Engineer: The target is a NIPSNAP domain-containing protein: MIAVMVTQVRIYTVNGGMLDSWIKHFNEKIVPTSAKYGVRVVGAWVNRPQNEFIWVRTFENEDTLKKYEESPERAAYLPVNRQHLAKTEVRNVEEALLALA

The starting nanobody, numbered sequentially along its chain, is: QVQLQESGGGLVQAGGSLRLSCAASGRTFLLLLMGWFRQAPGKEREFVAAISRDEGSTYDADSVKGRFAISRDNAKNTVYLQMNSLKPEDTAVYYCAASETYTEDYSTSGYDYWGQGTQVTVSS

Structure prediction before any mutation:
């Protein structure tokens, strides 16, 4: 069996006036929960003129993904996400920065 | 990569109910959105309902709101469409669809995988 790494690009449009509150929530709840379940946060960025928050996370395999998805910590903060986020886009992606010989 | 197989179609009297199932197999953990479309003879394929993986949010077309309900069982990689109060106008081939991308654009172009369809016929 070959374990399949899952990497997601997540693009959020945040409700007006809530970008700083979202950044605080992300760092206080989402980042620590991600670390607890072995989910690596590759990076997170804002595009303030468009009120956008963009971040990338990686799951080592399907089991890591399922354990995170089933976590009580995630369940607890989902309503806060809904309160802040006007729009969500998500894409599965593959690594394209290759190691050169 | 991902295969979708619908079941549960058939012939039903107006006012009756059916439950459609869509079983996904393959790399199902990549799926972020699943949904149902339908196509009546001589018409374009139209959106019926969709459900997101992350939050389990559901979206319904106006024509079926209050009568159809989409749900999912992640353990079985299966999505359901409960169809109640069926009308002759609901007669169509129903297609399961799935996407590795999540957007709030529920057109056919937003879906990567399609089932073969299951016929639903509602008689008066």

Analyst: All structures and effects on binding here are computed from a model's assessment of the interface, not measured.

Engineer: What does threonine in place of the binder's Glu104 do?

Analyst: This CDR3 glutamate only grazes target Ala86, Lys87 and Thr88. The variant is expected to bind about as well as the start, which remains the working design. Threonine makes no lasting contact, so little seems gained or lost.

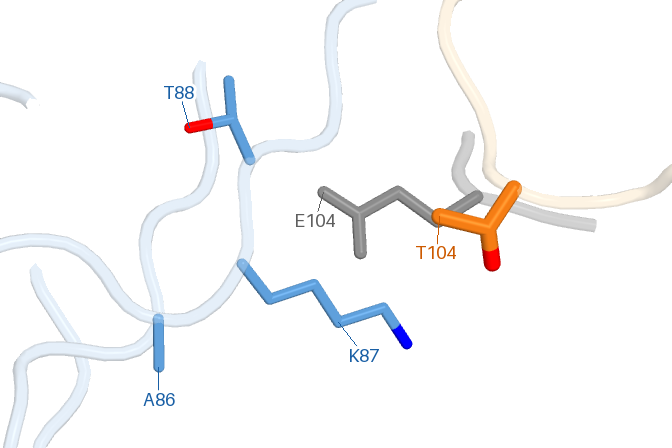
Threonine (orange) in place of Glu104 (gray), near target Ala86, Lys87 and Thr88 (blue). Dashes in these pictures mark polar contacts in a single prediction; the text goes by what most predictions agree on, which may be fewer bonds.

Engineer: And lysine in place of Phe29, with glutamate in place of Arg53?

Analyst: In CDR1, Phe29 rests against target Val4, Val6 and Glu62; in CDR2, Arg53 forms a salt bridge with target Glu69. A much weaker binder is expected, with no reliable placement on the target. Lost hydrophobic packing and an acid facing Glu69 could both contribute.

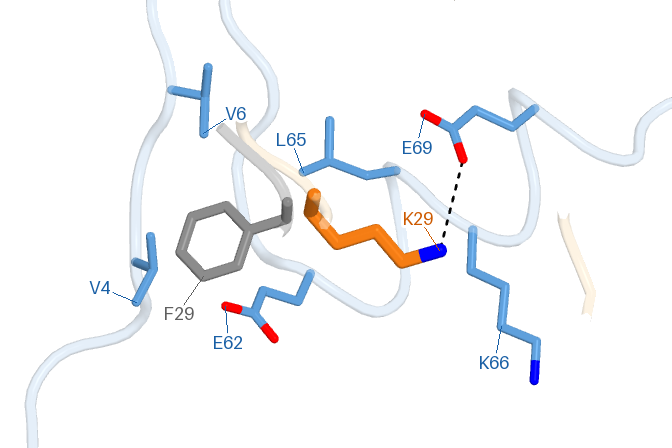
Lysine in place of Phe29, near target Val4, Val6 and Glu62.

Engineer: What about alanine in place of Leu30?

Analyst: This CDR1 leucine contacts target Val6 and has a backbone hydrogen bond with target Asn92. The variant is expected to be a far weaker binder. Its position is uncertain, but alanine may be too short to cover Val6.

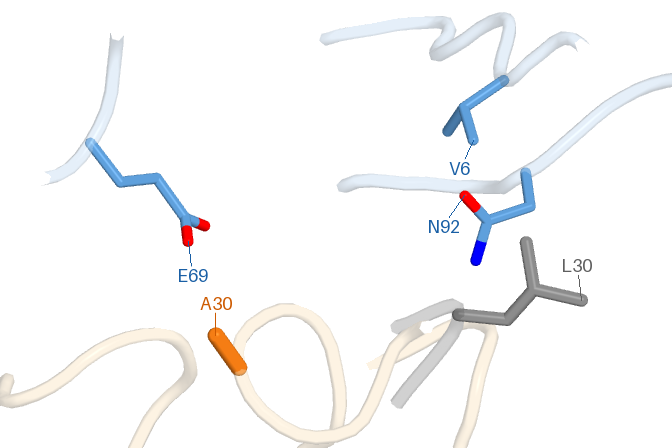
Alanine in place of Leu30, overlaid on the earlier pose, near target Val6, Glu69 and Asn92.

Engineer: Suppose we have valine in place of Leu30 and leucine in place of Thr103?

Analyst: Leu30 meets target Val6 and Asn92, while Thr103 in CDR3 lies against target Glu89. The prediction is a weaker binder, without a dependable pose. Valine may lack leucine's reach, though either mutation could be responsible.

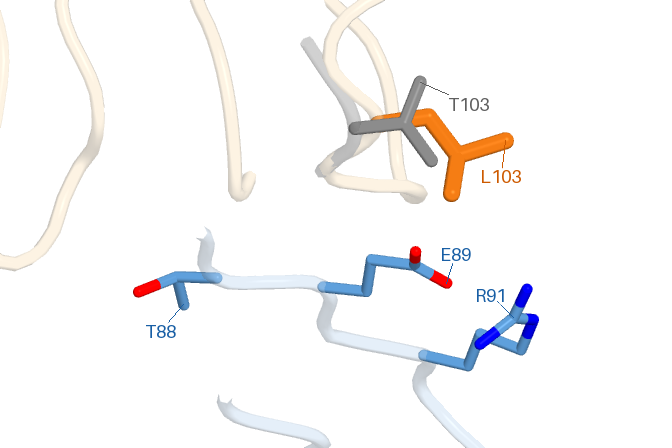
Leucine in place of Thr103, near target Thr88, Glu89 and Arg91.

Engineer: How about alanine in place of Phe29, phenylalanine in place of Thr101 and valine in place of Ser107?

Analyst: Phe29 covers target Val4, Val6 and Glu62. In CDR3, Thr101 brushes target Val90 and Arg91, and Ser107 has no stable contact. This is expected to be a stronger binder and becomes the working design.

Ala29 keeps only target Glu62, Val107 stays free, and Phe101 lies against target Glu89 and Arg91, whose long side chains may suit a flat ring. Binder Asp105 gains a salt bridge with target Lys87, while binder Tyr102 stops packing against target Val90. No single mutation can take the credit.

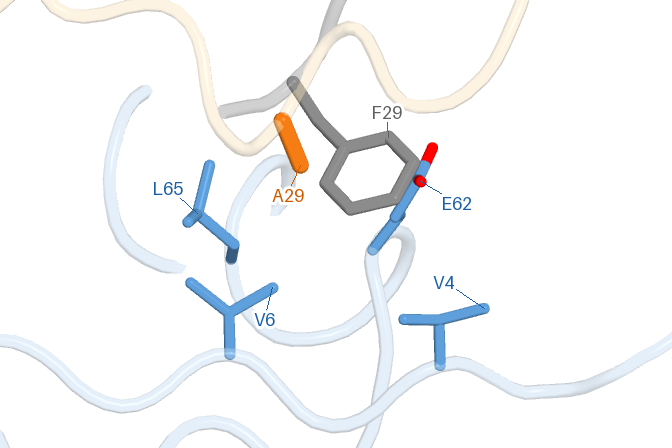
Alanine in place of Phe29, near target Val4, Val6 and Glu62.

Engineer: What follows from proline in place of Asp54, glycine in place of Phe101 and leucine in place of Asp105?

Analyst: Asp54 in CDR2 pairs with target Arg10, has a backbone hydrogen bond with target Arg74 and sits near the target's like-charged Glu69. Phe101 and Asp105 hold the contacts just described. A far weaker binder is expected, and no clear pose emerges. Removing two salt bridges and a ring is probably costly, and proline and glycine may also disturb the loops.

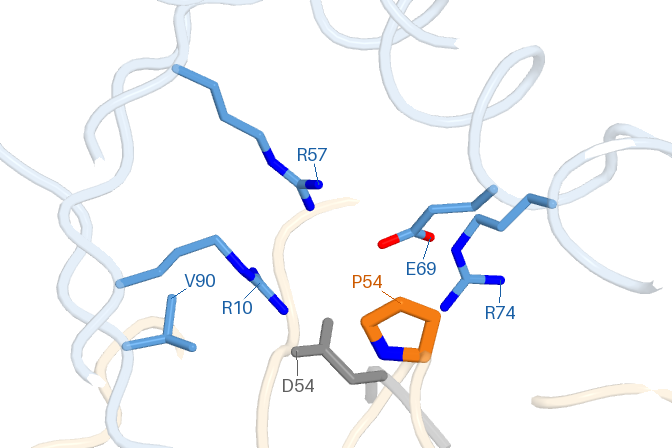
Proline in place of Asp54, near target Arg10, Glu69 and Arg74.

Engineer: And phenylalanine in place of both Leu30 and Leu32, plus isoleucine in place of Thr103?

Analyst: All three meet target strands: Leu30 at Val6 and Asn92, CDR1's Leu32 at Val90 and Arg91, and Thr103 at Glu89. The combination is expected to be a much weaker binder. Its placement is unresolved; perhaps the rings crowd spaces that fit leucine.

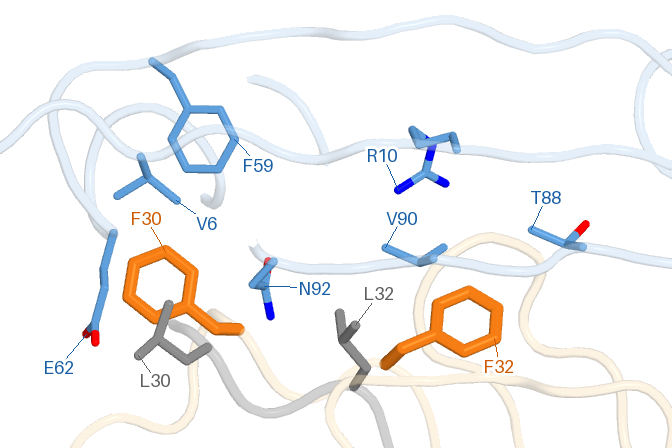
Phenylalanine in place of Leu30 and Leu32, near target Val6, Val90 and Asn92.

Engineer: What about tyrosine in place of Arg27, glutamine in place of Arg53 and aspartate in place of Glu100?

Analyst: Arg27 in CDR1 touches target Val4, Arg53 pairs with target Glu69, and Glu100 in CDR3 has a backbone hydrogen bond with target Asn92. The expectation is a far weaker binder, with no trustworthy pose. Losing Arg53's charge is one plausible cause, but it isn't isolated.

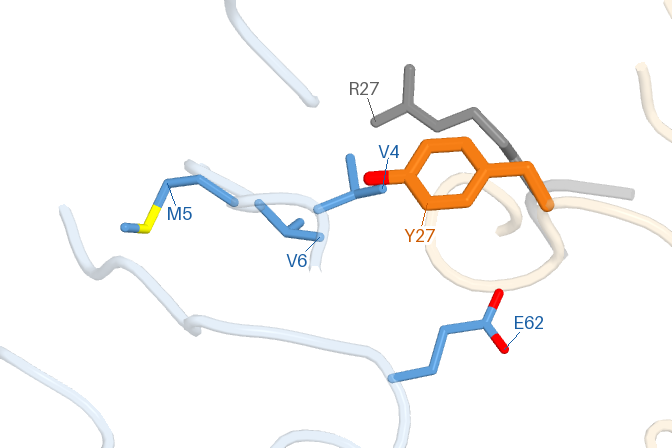
Tyrosine in place of Arg27, near target Val4, Met5 and Val6.

Engineer: What does threonine in place of Glu104 do in the current working design?

Analyst: The glutamate still only skims target Ala86, Lys87 and Thr88. This time a stronger binder is expected, and the mutation is kept. Thr104 packs against target Thr88 and hydrogen-bonds to its backbone through both backbone and side chain; binder Thr103 bonds to that backbone too. The mutations adopted earlier may position CDR3 so that threonine, which favors strands, can pair with the target's strand.

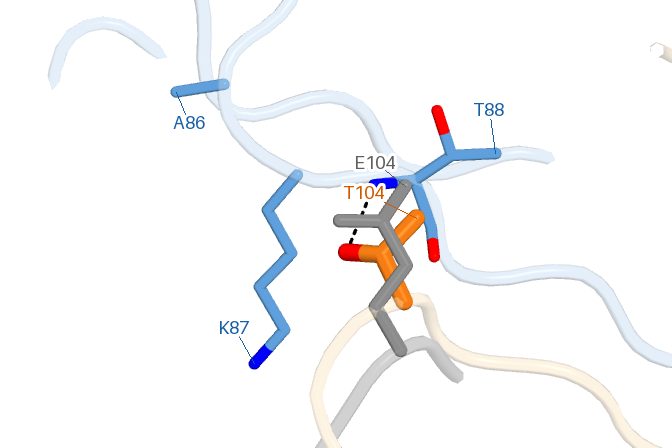
Threonine in place of Glu104, near target Ala86, Lys87 and Thr88.

Engineer: And leucine in place of Tyr102?

Analyst: This CDR3 tyrosine pairs backbone to backbone with target Val90. With leucine, the design is expected to be a much weaker binder. Leucine keeps that bond and packs against target Thr88 and Val90, but binder Leu32, Phe101 and Thr103 lose contacts with target Arg91, Glu89 and Thr88, respectively. Tyrosine may help hold those neighbors in position.

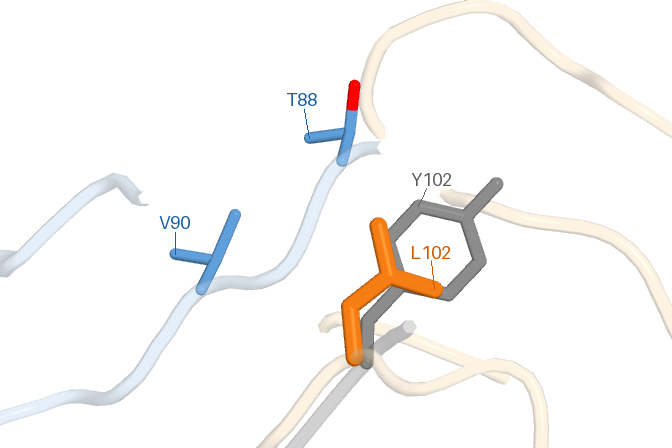
Leucine in place of Tyr102, near target Thr88 and Val90.

Engineer: How about glutamate in place of Asp54 with threonine in place of Tyr102?

Analyst: Asp54 engages target Arg10 and Arg74, and Tyr102 bonds with target Val90. A weaker binder is expected. Yet those bonds survive, both new residues pack against Val90, and binder Glu100 now pairs backbone to backbone with target Asn92. The contacts don't explain the decline, though tyrosine's support may again be missed.

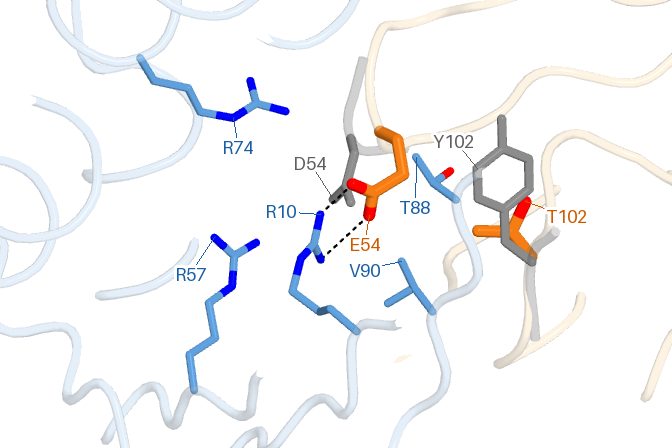
Glutamate in place of Asp54 and threonine in place of Tyr102, near target Arg10, Arg74 and Val90.

Engineer: What happens with tyrosine in place of Ala29 and serine in place of Phe101?

Analyst: Ala29 touches target Glu62, and Phe101 covers target Glu89 and Arg91. Predicted binding is about unchanged, so the working design stands. Tyr29 adds target Val4 and Val6, while Ser101 hardly reaches the target and binder Leu30, Leu32 and Thr103 each lose a contact. Gains and losses may cancel.

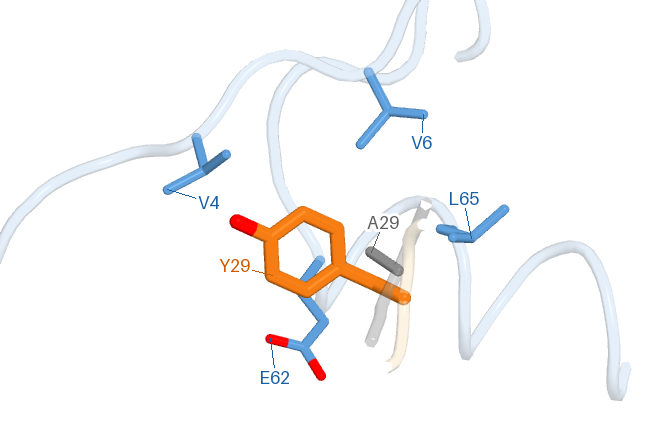
Tyrosine in place of Ala29, near target Val4, Val6 and Glu62.

Engineer: And valine in place of Thr103?

Analyst: Thr103 bonds to the backbone of target Thr88 and leans on target Glu89. The variant is expected to be a comparable binder and isn't adopted. Valine retains Glu89, although binder Thr104 loses packing with Thr88 and binder Asp105 lets go of target Lys87. Threonine's hydroxyl appears dispensable when the branched shape remains.

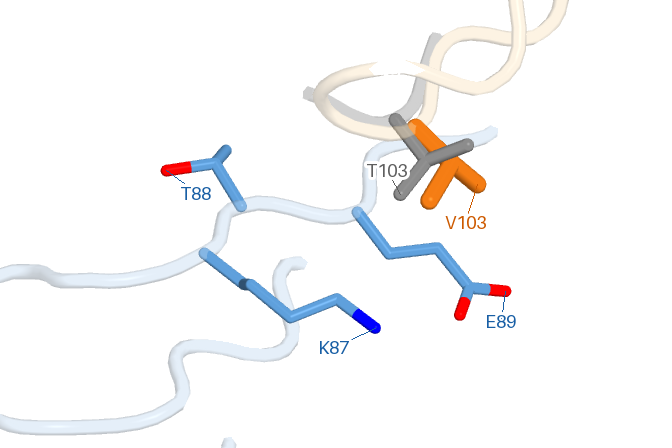
Valine in place of Thr103, near target Lys87, Thr88 and Glu89.

Engineer: What about glutamate in place of Ala29 and tyrosine in place of Arg53?

Analyst: Ala29 meets target Glu62, and Arg53 pairs with target Glu69. Together the mutations are expected to give a weaker binder. Glu29 touches target Val6 and Glu62, bringing like charges together, and Tyr53 scarcely reaches Glu69. Binder Lys76 gains a salt bridge with Glu69, apparently too little to offset the poorer match to these acidic helix residues.

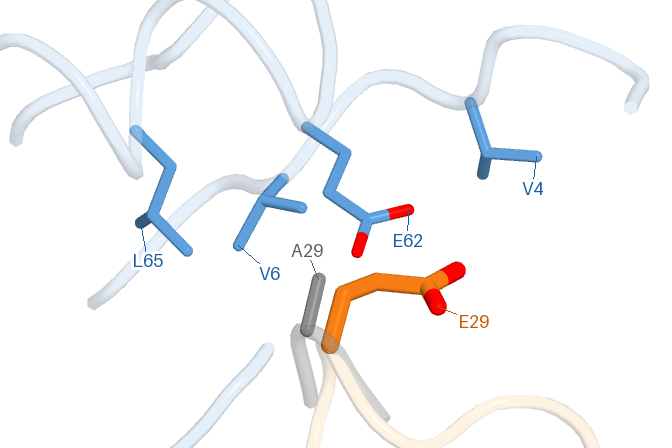
Glutamate in place of Ala29, near target Val4, Val6 and Glu62.

Engineer: Suppose asparagine in place of Ser52 accompanies valine in place of Thr103?

Analyst: Ser52 in CDR2 has no persistent target contact; Thr103 meets target Thr88 and Glu89. The pair is expected to make a stronger binder, and both enter the working design. Val103 packs against target Lys87 and Glu89, Asn52 finds no steady partner, and binder Thr104 and Asp105 lose some packing. Since valine alone changes little, asparagine seems to matter, perhaps by adjusting CDR2: binder Asp54 no longer sits close to target Glu69.

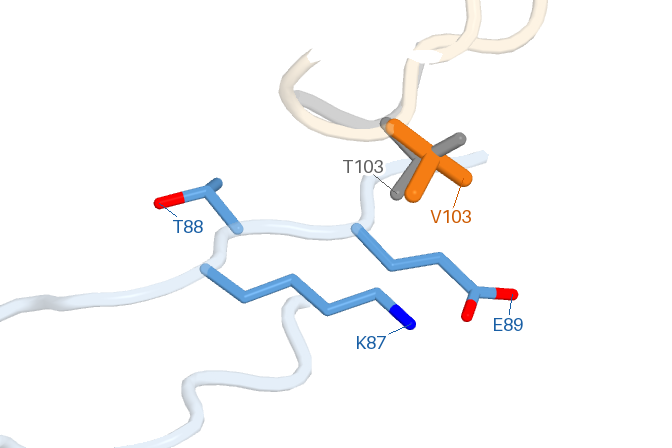
Valine in place of Thr103, near target Lys87, Thr88 and Glu89.

Engineer: And arginine in place of Ser99?

Analyst: This CDR3 serine has no regular contact with the target. A stronger binder is expected, so arginine is kept. It has no regular contact either, while binder Asp54 again approaches target Glu69 and binder Phe101 loses target Glu89. The contacts leave this gain unexplained.

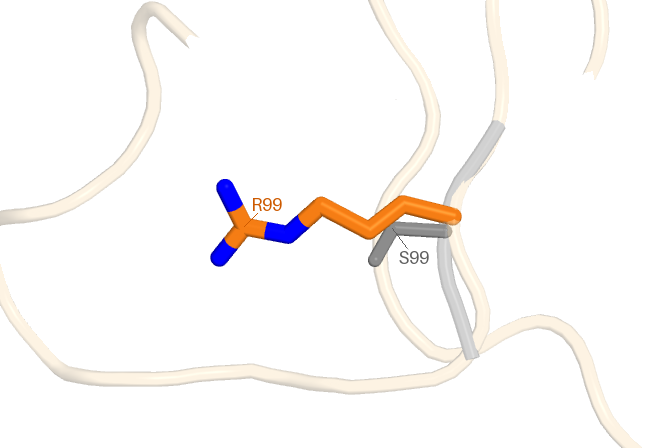
Arginine in place of Ser99, with no target residue near enough to draw.

Engineer: Which design comes out best overall?

Analyst: That variant, which is expected to be a far stronger binder than the start. It carries Ala29, Asn52, Arg99, Phe101, Val103, Thr104 and Val107: QVQLQESGGGLVQAGGSLRLSCAASGRTALLLLMGWFRQAPGKEREFVAAINRDEGSTYDADSVKGRFAISRDNAKNTVYLQMNSLKPEDTAVYYCAAREFYVTDYVTSGYDYWGQGTQVTVSS

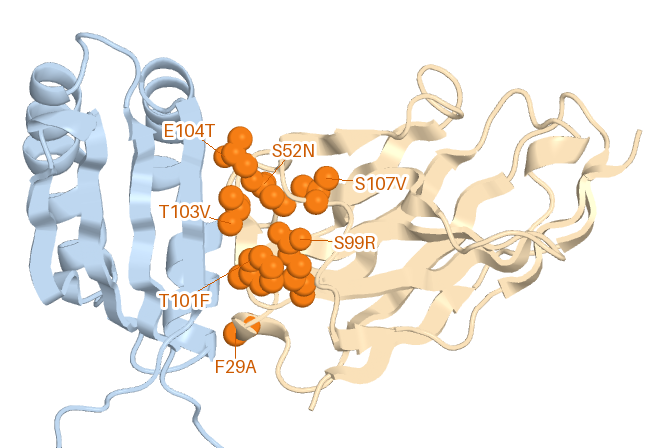
The final complex, with the target pale blue, the binder pale orange and mutated side chains as orange spheres.

Engineer: So what does this target want from a binder?

Analyst: The predictions favor a CDR3 that pairs with the target's strand, through backbone bonds from binder Glu100, Tyr102 and Thr104 to target Asn92, Val90 and Thr88. They prefer tyrosine at 102 and accept a small branched residue at 103, while threonine at 104 helps only alongside other mutations. Binder Phe101 rests on target Arg91, though a ring at 29 with serine at 101 does comparably.

They also favor leucines at binder positions 30 and 32 against target Val6 and Val90, arginine at 53 facing target Glu69, and aspartate at 54 facing target Arg10. Binder Asn52 and Arg99 seem to help indirectly.

The clearest things to avoid in the binder are alanine at 30 and leucine at 102. Rings at 30 and 32, a charge at 29 and loss of either CDR2 salt bridge also look unfavorable, though that evidence comes only from combined mutations.